Designing a minibinder against an RNA 2',3'-cyclic phosphodiesterase

The target is the RNA 2',3'-cyclic phosphodiesterase of a Marinimicrobia bacterium.

Target sequence: MSNRLLRTFLSVPVPSAVVKLQKELKTVVNNHGAKVNWVRSDNIHVTLKFIGDMPEDDVDQIGNKIKDIIGSTQSMKFNIFGTGCFPKKERPRILWLGINGDLLPLQTLVTKINEALDLLGYPKEEKNYIPHLTLARIKYPQKHTPDISSFLNAEYEPIQLQINKIHFMRSELFFKGSVYTILDTHFLT

Starting binder sequence: MTEEEALKEAKETGEDIVQIREQLNKFGLAEKAKKMYQEAKEEIKDPLEFLKFMNKLIDEVMEAIQ

Here is the predicted structure of the unmutated complex.
Amino acid sequence: MSNRLLRTFLSVPVPSAVVKLQKELKTVVNNHGAKVNWVRSDNIHVTLKFIGDMPEDDVDQIGNKIKDIIGSTQSMKFNIFGTGCFPKKERPRILWLGINGDLLPLQTLVTKINEALDLLGYPKEEKNYIPHLTLARIKYPQKHTPDISSFLNAEYEPIQLQINKIHFMRSELFFKGSVYTILDTHFLT
Amino acid sequence: MTEEEALKEAKETGEDIVQIREQLNKFGLAEKAKKMYQEAKEEIKDPLEFLKFMNKLIDEVMEAIQ
Repeated sequence: MSNRLLRTFLSVPVPSAVVKLQKELKTVVNNHGAKVNWVRSDNIHVTLKFIGDMPEDDVDQIGNKIKDIIGSTQSMKFNIFGTGCFPKKERPRILWLGINGDLLPLQTLVTKINEALDLLGYPKEEKNYIPHLTLARIKYPQKHTPDISSFLNAEYEPIQLQINKIHFMRSELFFKGSVYTILDTHFLT
Repeated sequence: MTEEEALKEAKETGEDIVQIREQLNKFGLAEKAKKMYQEAKEEIKDPLEFLKFMNKLIDEVMEAIQ
């Protein structure tokens, strides 16, 4: 079907230690009757680039361009450390873990990807990429708001994040939530 | 949900979109979403329809930032 659109993004897989950490951090969030949607362990990732709607016929061309850019990029190491929320602690929509280290090589990679995709009709971001690792989402309206004070103050041993591969992902929305499919995997050097 | 409650929630959702835009440096999608919020705020008179629109908009933003 030549006009079918896929919802696509680029993701970095995370170490399994993050799954254990998420379980521990769940215990410090006081829901107060609020519904908090914790990301499924197999869906936890770091998004490098949300591409959005992509014609199915473009997937191979775009995948090959991304493969070339990623394949010429050195592997990187970061520390997963810190906690936060968006937009604000009084009514949070996302609970996240921080990504720390020398961001410049990662930002350079994302800029190269943005520029290549812009030439192909996918408008680029103008500001530097800042990574985060989503653990939970909270949807409003609802009657209650969780108390995330202990989550925001939680401390944990930093977890090493090695970026040596990037998944080209498809997202599909079903009744029971989003399902991610790997379209391809691209390795850094 | 009352019309007053719907209007309040729709406006708060719009302000959340603006704050997330500033926090993430993701101005492409978030800038478009800010513009859509500002237009819907002026054009959609029914508070329940405005809230329905804003709920769809925040869902798109949340998908983009994952």

All structures and effects on binding described here come from computational predictions of the interface, and none has been measured.

1. What does M1K/E9D/E12L/I20V do to the starting binder, the first parent? This design is predicted to bind much more weakly. In the parent, Glu9 and Glu12 of helix 1 form salt bridges with a basic target patch of Lys88, Arg91 and Arg93, while Met1 and Ile20 rest against target Pro141 and Pro87, respectively. The variant cannot be placed reliably on the target, so no single replacement can be blamed.

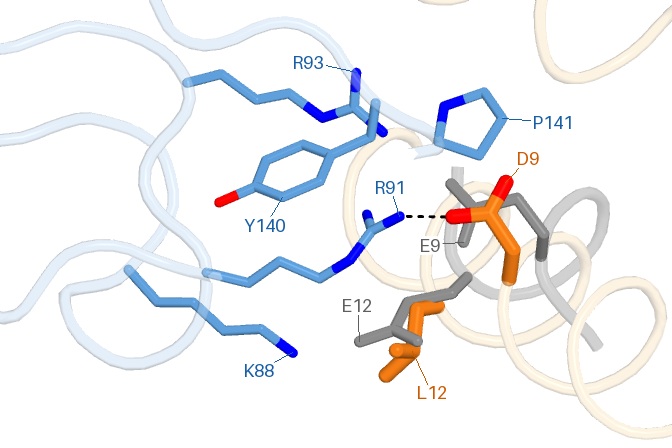
E9D and E12L near target Lys88, Arg91 and Arg93, with old side chains in gray, new ones in orange and target residues in blue. Only one of the repeated predictions is pictured each time, with dashes for its possible hydrogen bonds; the text follows the consensus of the predictions, so the two can differ.

2. How does L24F/K26Q, at the end of helix 1 and in the following loop, fare? It is predicted to bind more tightly and becomes the parent. Binder Phe24 keeps leucine's contact with target Phe86 and also reaches target His132, whereas Gln26, like the lysine before it, only grazes target Glu125. An aromatic ring plausibly suits these aromatic neighbors, although the replacements are not tested separately.

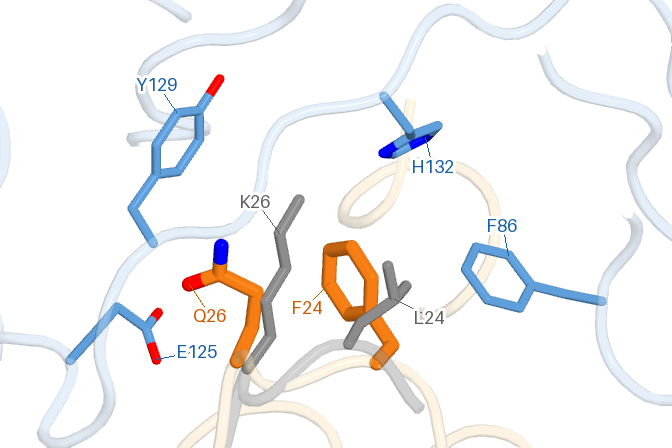
L24F and K26Q beside target Phe86, Glu125, Tyr129 and His132.

3. What follows from E9A in helix 1? The replacement is predicted to be deleterious, and the parent stays. Binder Glu9 pairs with target Arg91 and lies against target Pro141, while alanine holds no lasting contact. The position probably benefits from a side chain that can reach this surface and offset its positive charge.

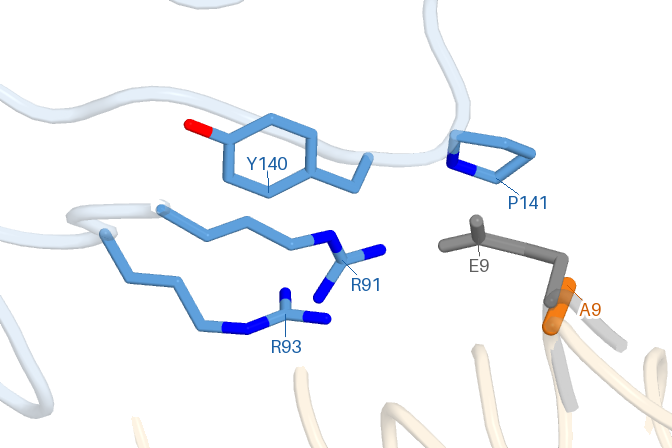
E9A with target Arg91, Arg93, Tyr140 and Pro141.

4. What is the effect of G28K in helix 2? Much weaker binding is predicted. The backbone of binder Gly28 hydrogen bonds to target Glu125, and with lysine there the model finds no convincing binding arrangement. A positive charge beside a glutamate looks attractive, but this close backbone approach may leave no room for a long side chain.

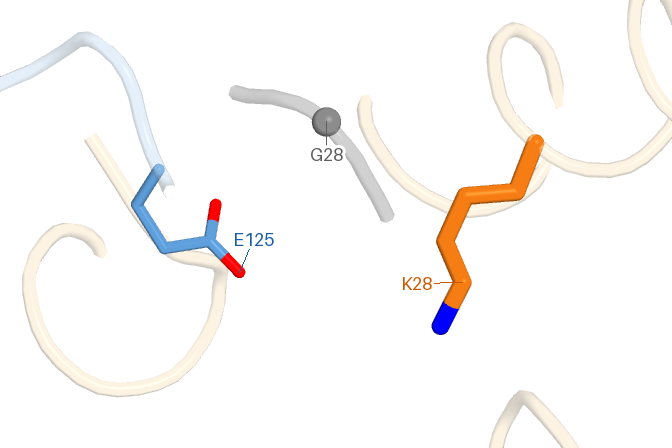
G28K, overlaid on the parent's pose, near target Glu125.

5. How does E12P/I20A/E63D/A64D, spanning helices 1 and 3, compare with the parent? It is predicted to bind far more weakly. The parent's Glu12 and Glu63 pair with target Arg91 and Arg7, its Ile20 meets target Pro87, and its Glu63 and Ala64 lie against target Phe50. The variant's placement is uncertain. Proline can disrupt a helix, shorter side chains lose reach, and aspartate is a poor partner for a hydrophobic ring, so any of these could contribute.

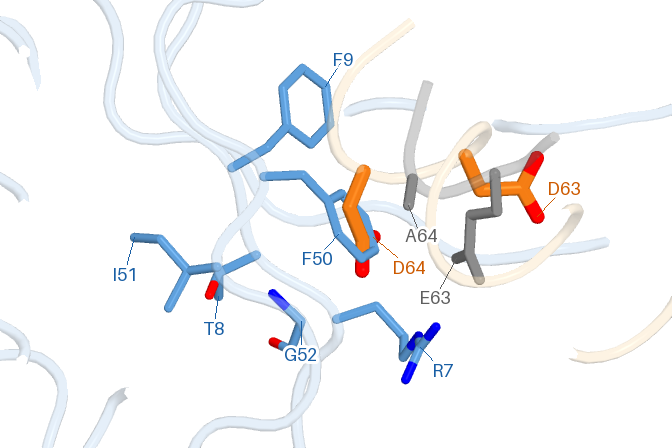
A64D and E63D, overlaid on the parent's pose, near target Arg7 and Phe50.

6. What happens with Q19N/I20W in helix 1? The pair is predicted to be deleterious. Binder Gln19 and Ile20 both sit against target Pro87. The shorter Asn19 makes no persistent contact, and Trp20 lies against target Phe86 instead. The new aromatic contact apparently does not make up for leaving the proline.

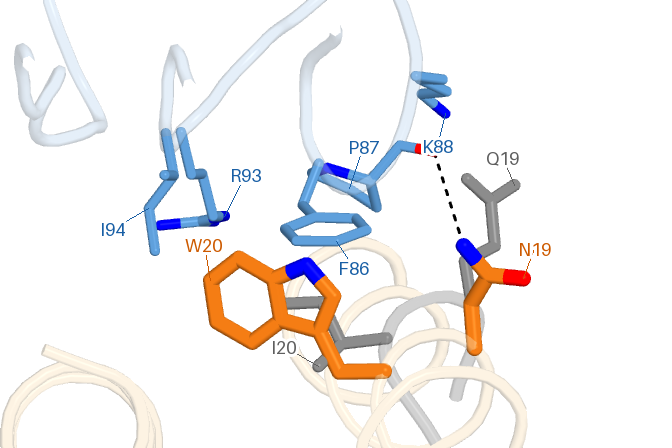
I20W and Q19N near target Phe86, Pro87 and Lys88.

7. What do the aromatic replacements E9W/I20W/Q23W/D59Y do? The design is predicted to bind much more weakly. Each ring finds target surface: binder Trp9 on Arg91, Tyr140 and Pro141, binder Trp20 on Phe86 and Pro87, binder Trp23 on Phe86, Trp96 and His132, and binder Tyr59 on Lys139. However, the binder shifts, losing its Glu9 salt bridge, its Gln23 hydrogen bond to the target Pro87 backbone and its Phe24 contact with target His132. Added bulk seems a poor substitute for these specific interactions.

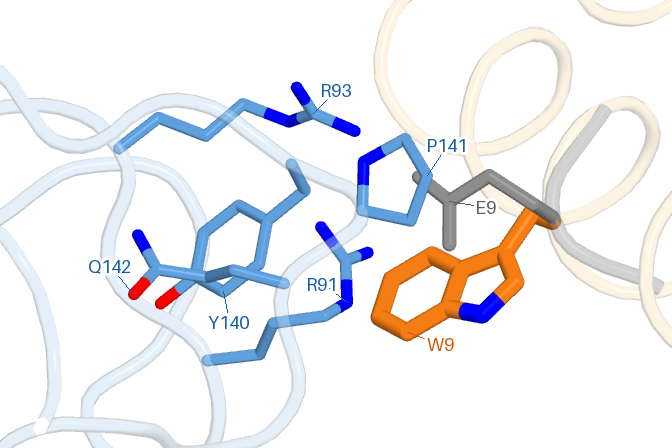
E9W among target Arg91, Tyr140 and Pro141.

8. How does Q19F/A64Y, in helices 1 and 3, turn out? It is predicted to be strongly deleterious. Binder Phe19 touches target Pro87 and now Lys88, and Tyr64 keeps alanine's contact with target Phe50, so the local contacts do not explain the result. The cost may lie elsewhere: binder Gln23 loses its packing with target Phe86 and its hydrogen bond to Pro87, and binder Phe24 leaves target His132.

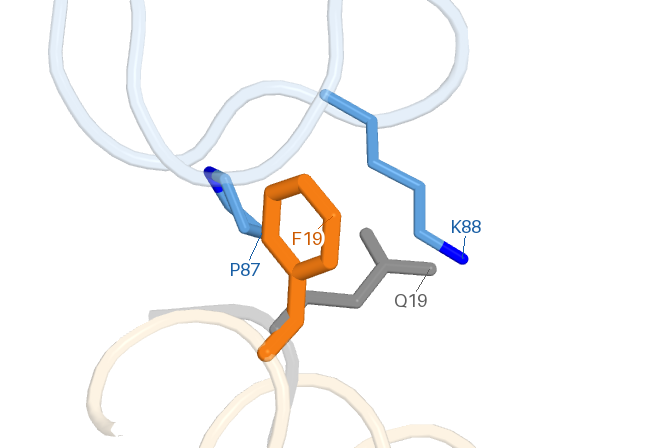
Q19F beside target Pro87 and Lys88.

9. What results from G28K/N55F? This design is predicted to bind far more weakly. In the parent, Gly28 bonds to target Glu125, and Asn55 of helix 3 only brushes target Tyr140 and Pro141. No dependable complex emerges for the variant. G28K alone behaves the same way in design 4, so N55F offers no rescue, and its own effect is unknown.

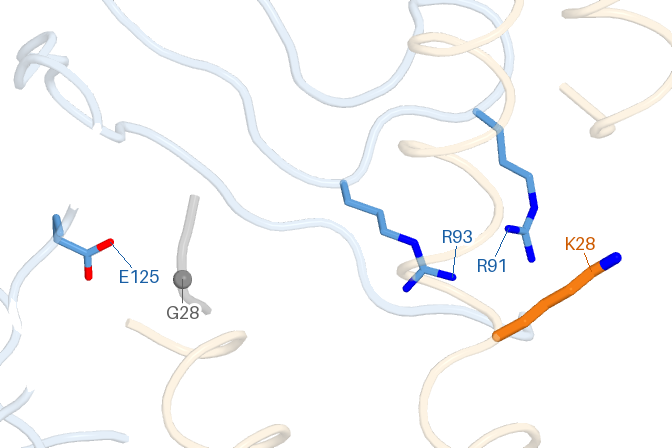
G28K, overlaid on the parent's pose, with target Arg91, Arg93 and Glu125.

10. What comes of E9D/D16S in helix 1? Binding is predicted to be much weaker. Binder Asp9 retains the salt bridge to target Arg91 and the contact with Pro141. Binder Asp16 packs against target Pro87 and Arg93 and pairs with Arg91 and Arg93, all of which serine scarcely reaches. Losing that charge is the likelier cause, although D16S is not isolated.

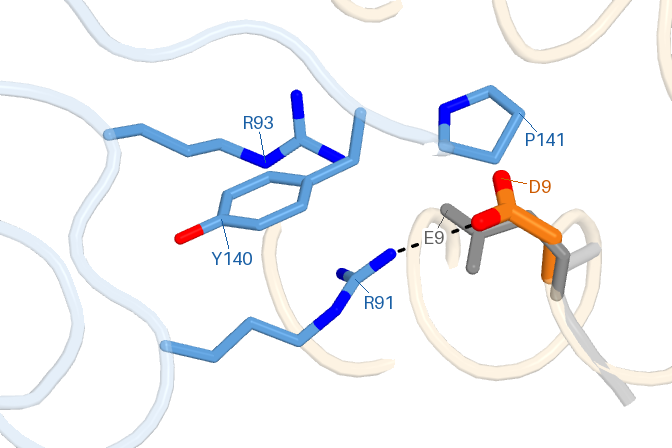
E9D near target Arg91, Arg93 and Pro141.

11. Where does M1W/Q19H/Q26H/G28E stand against the parent? It is predicted to be strongly deleterious. The parent's Met1 and Gln19 touch target Pro141 and Pro87, and its Gln26 and Gly28 lie by target Glu125. The variant has no trustworthy placement. Binder Glu28 could both crowd and repel that glutamate, consistent with a preference for glycine, but the other replacements may also matter.

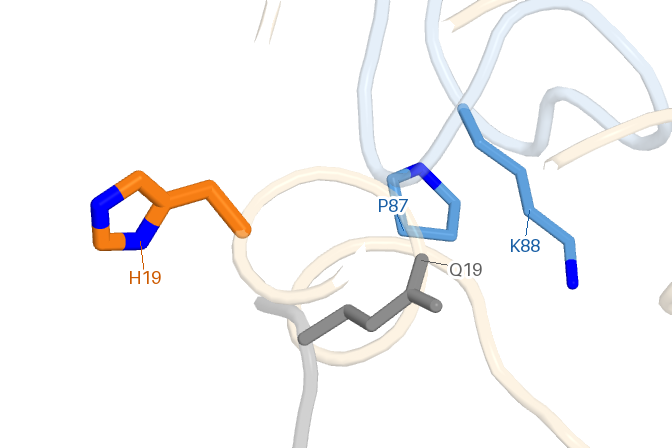
Q19H, overlaid on the parent's pose, beside target Pro87 and Lys88.

12. What does N25F/Q26I do in the loop after helix 1? The design is predicted to bind much more weakly. Binder Asn25 rests against target Lys127, and Gln26 skims target Glu125. The model cannot settle on a position for the variant. Bulky hydrophobic residues may suit neither this short turn nor the charged target loop facing it.

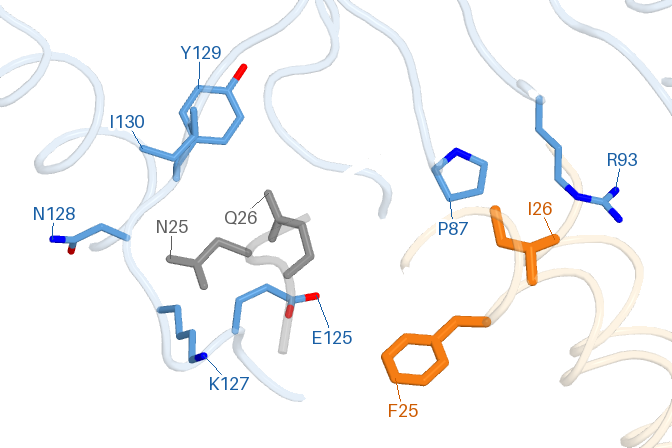
N25F and Q26I, overlaid on the parent's pose, near target Glu125, Lys127 and Asn128.

13. How does E9D/N25S/I65V/Q66L fare? Far weaker binding is predicted. Binder Asp9 keeps glutamate's contacts, and Ser25 trades target Lys127 for Tyr129 and hydrogen bonds to the Asn128 and Ile130 backbone. Binder Val65 loses isoleucine's contact with target Ile94. Binder Leu66 picks up Ile94 but gives up glutamine's hydrogen bonds to target His45, Tyr180 and Arg137, along with packing on Phe9, His45, Thr47 and Phe50. These C-terminal losses plausibly outweigh the gains in the loop.

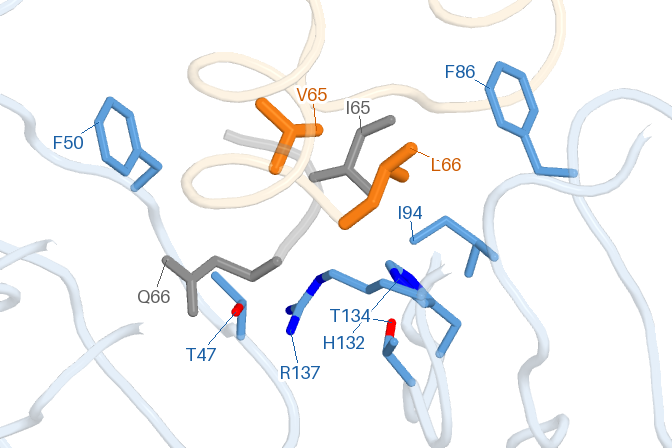
Q66L and I65V among target Thr47, Ile94, His132 and Thr134.

14. What is the effect of D59Y/E63T/A64G/Q66K toward the C terminus? The set is predicted to be strongly deleterious. It removes the acid that pairs with target Arg7, the alanine against target Phe50 and the glutamine bonded to target His45 and Tyr180. No reliable complex is modelled, so the causes are uncertain, but glycine may fray helix 3 and lysine may be repelled by nearby target arginines.

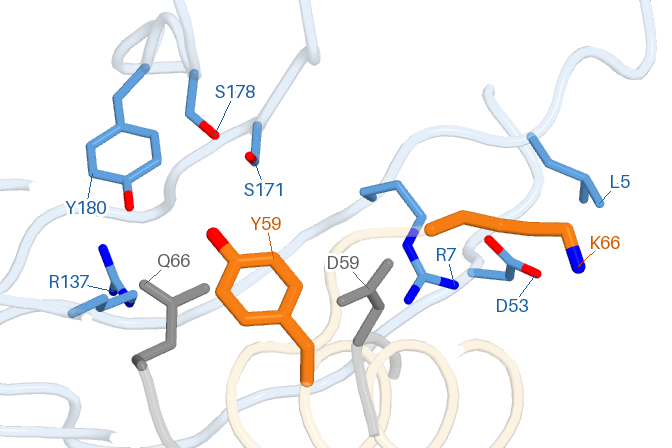
Q66K and D59Y, overlaid on the parent's pose, with target Arg7, Arg137 and Tyr180.

15. What follows from M62I in helix 3? The design is predicted to bind more tightly and becomes the parent. Binder Met62 lies against target Arg93 and Ile94, whereas isoleucine meets Ile94 and Arg137. Binder Glu9 and Asp16 gain salt bridges to target Arg93 and Lys88, respectively, although binder Gln66 loses some packing. The less flexible, branched side chain may seat the helices more favorably.

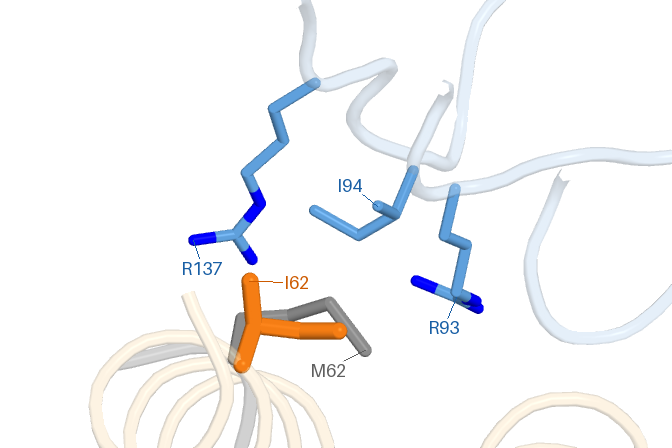
M62I beside target Arg93, Ile94 and Arg137.

16. How does E12L/G14L/Q19L/N25G, in helix 1 and the following loop, compare? It is predicted to be beneficial, and all four replacements are carried forward. Binder Leu12 exchanges a salt bridge with target Arg91 for packing against it. Binder Leu19 loses a hydrogen bond to target Pro87 but covers both Pro87 and Lys88. Binder position 14 still has no stable target contact, though leucine may steady the helix. Binder Gly25, like asparagine, only grazes the target, but its flexibility may allow the new backbone hydrogen bond between binder Phe24 and target Asn128. The individual contributions cannot be separated.

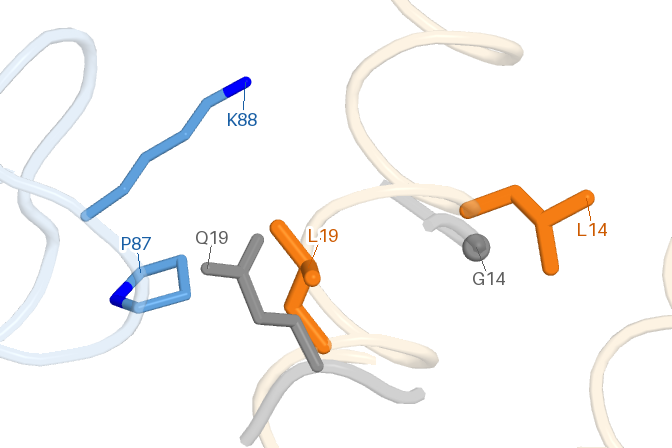
Q19L and G14L with target Pro87 and Lys88.

17. What does F27R in helix 2 do? It is predicted to be neutral, so the parent is kept. Binder Phe27 has no sustained target contact, and arginine just brushes target Glu126. The position probably lies too far toward the edge for a complementary charge to help.

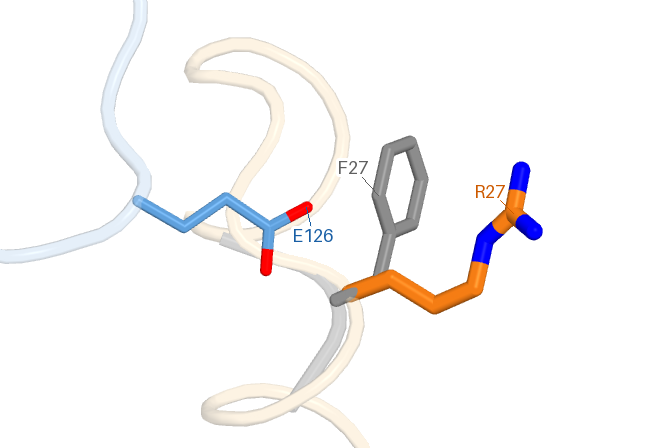
F27R near target Glu126.

The best binder overall is design 16, which carries E12L/G14L/Q19L/L24F/N25G/K26Q/M62I. Its interface is modelled with confidence, and it is predicted to bind much more tightly than the starting binder.

Final sequence: MTEEEALKEAKLTLEDIVLIREQFGQFGLAEKAKKMYQEAKEEIKDPLEFLKFMNKLIDEVIEAIQ

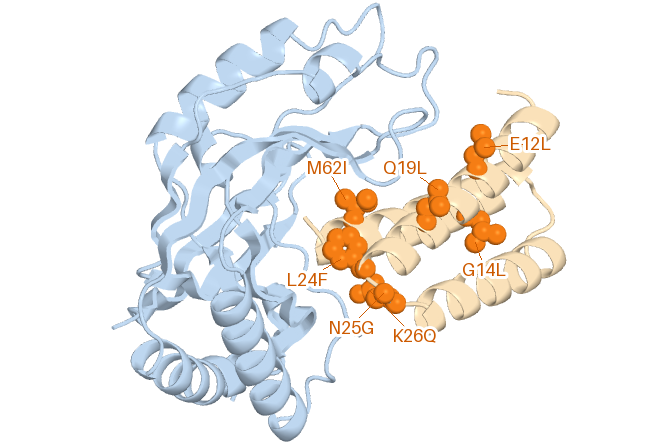
The final complex, with the target in pale blue, the binder in pale orange and side chains that differ from the start as orange spheres.

In binder helix 1, the predictions favor acidic Glu9 and Asp16 facing the target's Arg91 and Arg93 patch. They also favor medium-sized aliphatic side chains at binder positions 12, 19 and 20 against target Arg91, Lys88 and Pro87, with binder Gln23 bonding to the Pro87 backbone. An aromatic binder Phe24 suits target Phe86 and Ile130, and glycines at binder positions 25 and 28 appear to suit the approach to the neighboring target loop.

In helix 3 and the tail, the predictions favor branched hydrophobic Ile62 and Ile65 against target Ile94, acidic Glu63 at target Arg7, small Ala64 at target Phe50, and a polar Gln66 to end the binder. They argue against removing the charge at binder position 9 or placing a long side chain at 28. Less directly, since these replacements come in groups, they disfavor losing binder Asp16 or Gln66, putting bulky hydrophobic residues in the loop, and introducing large aromatic rings at binder positions 19, 20, 23 or 64.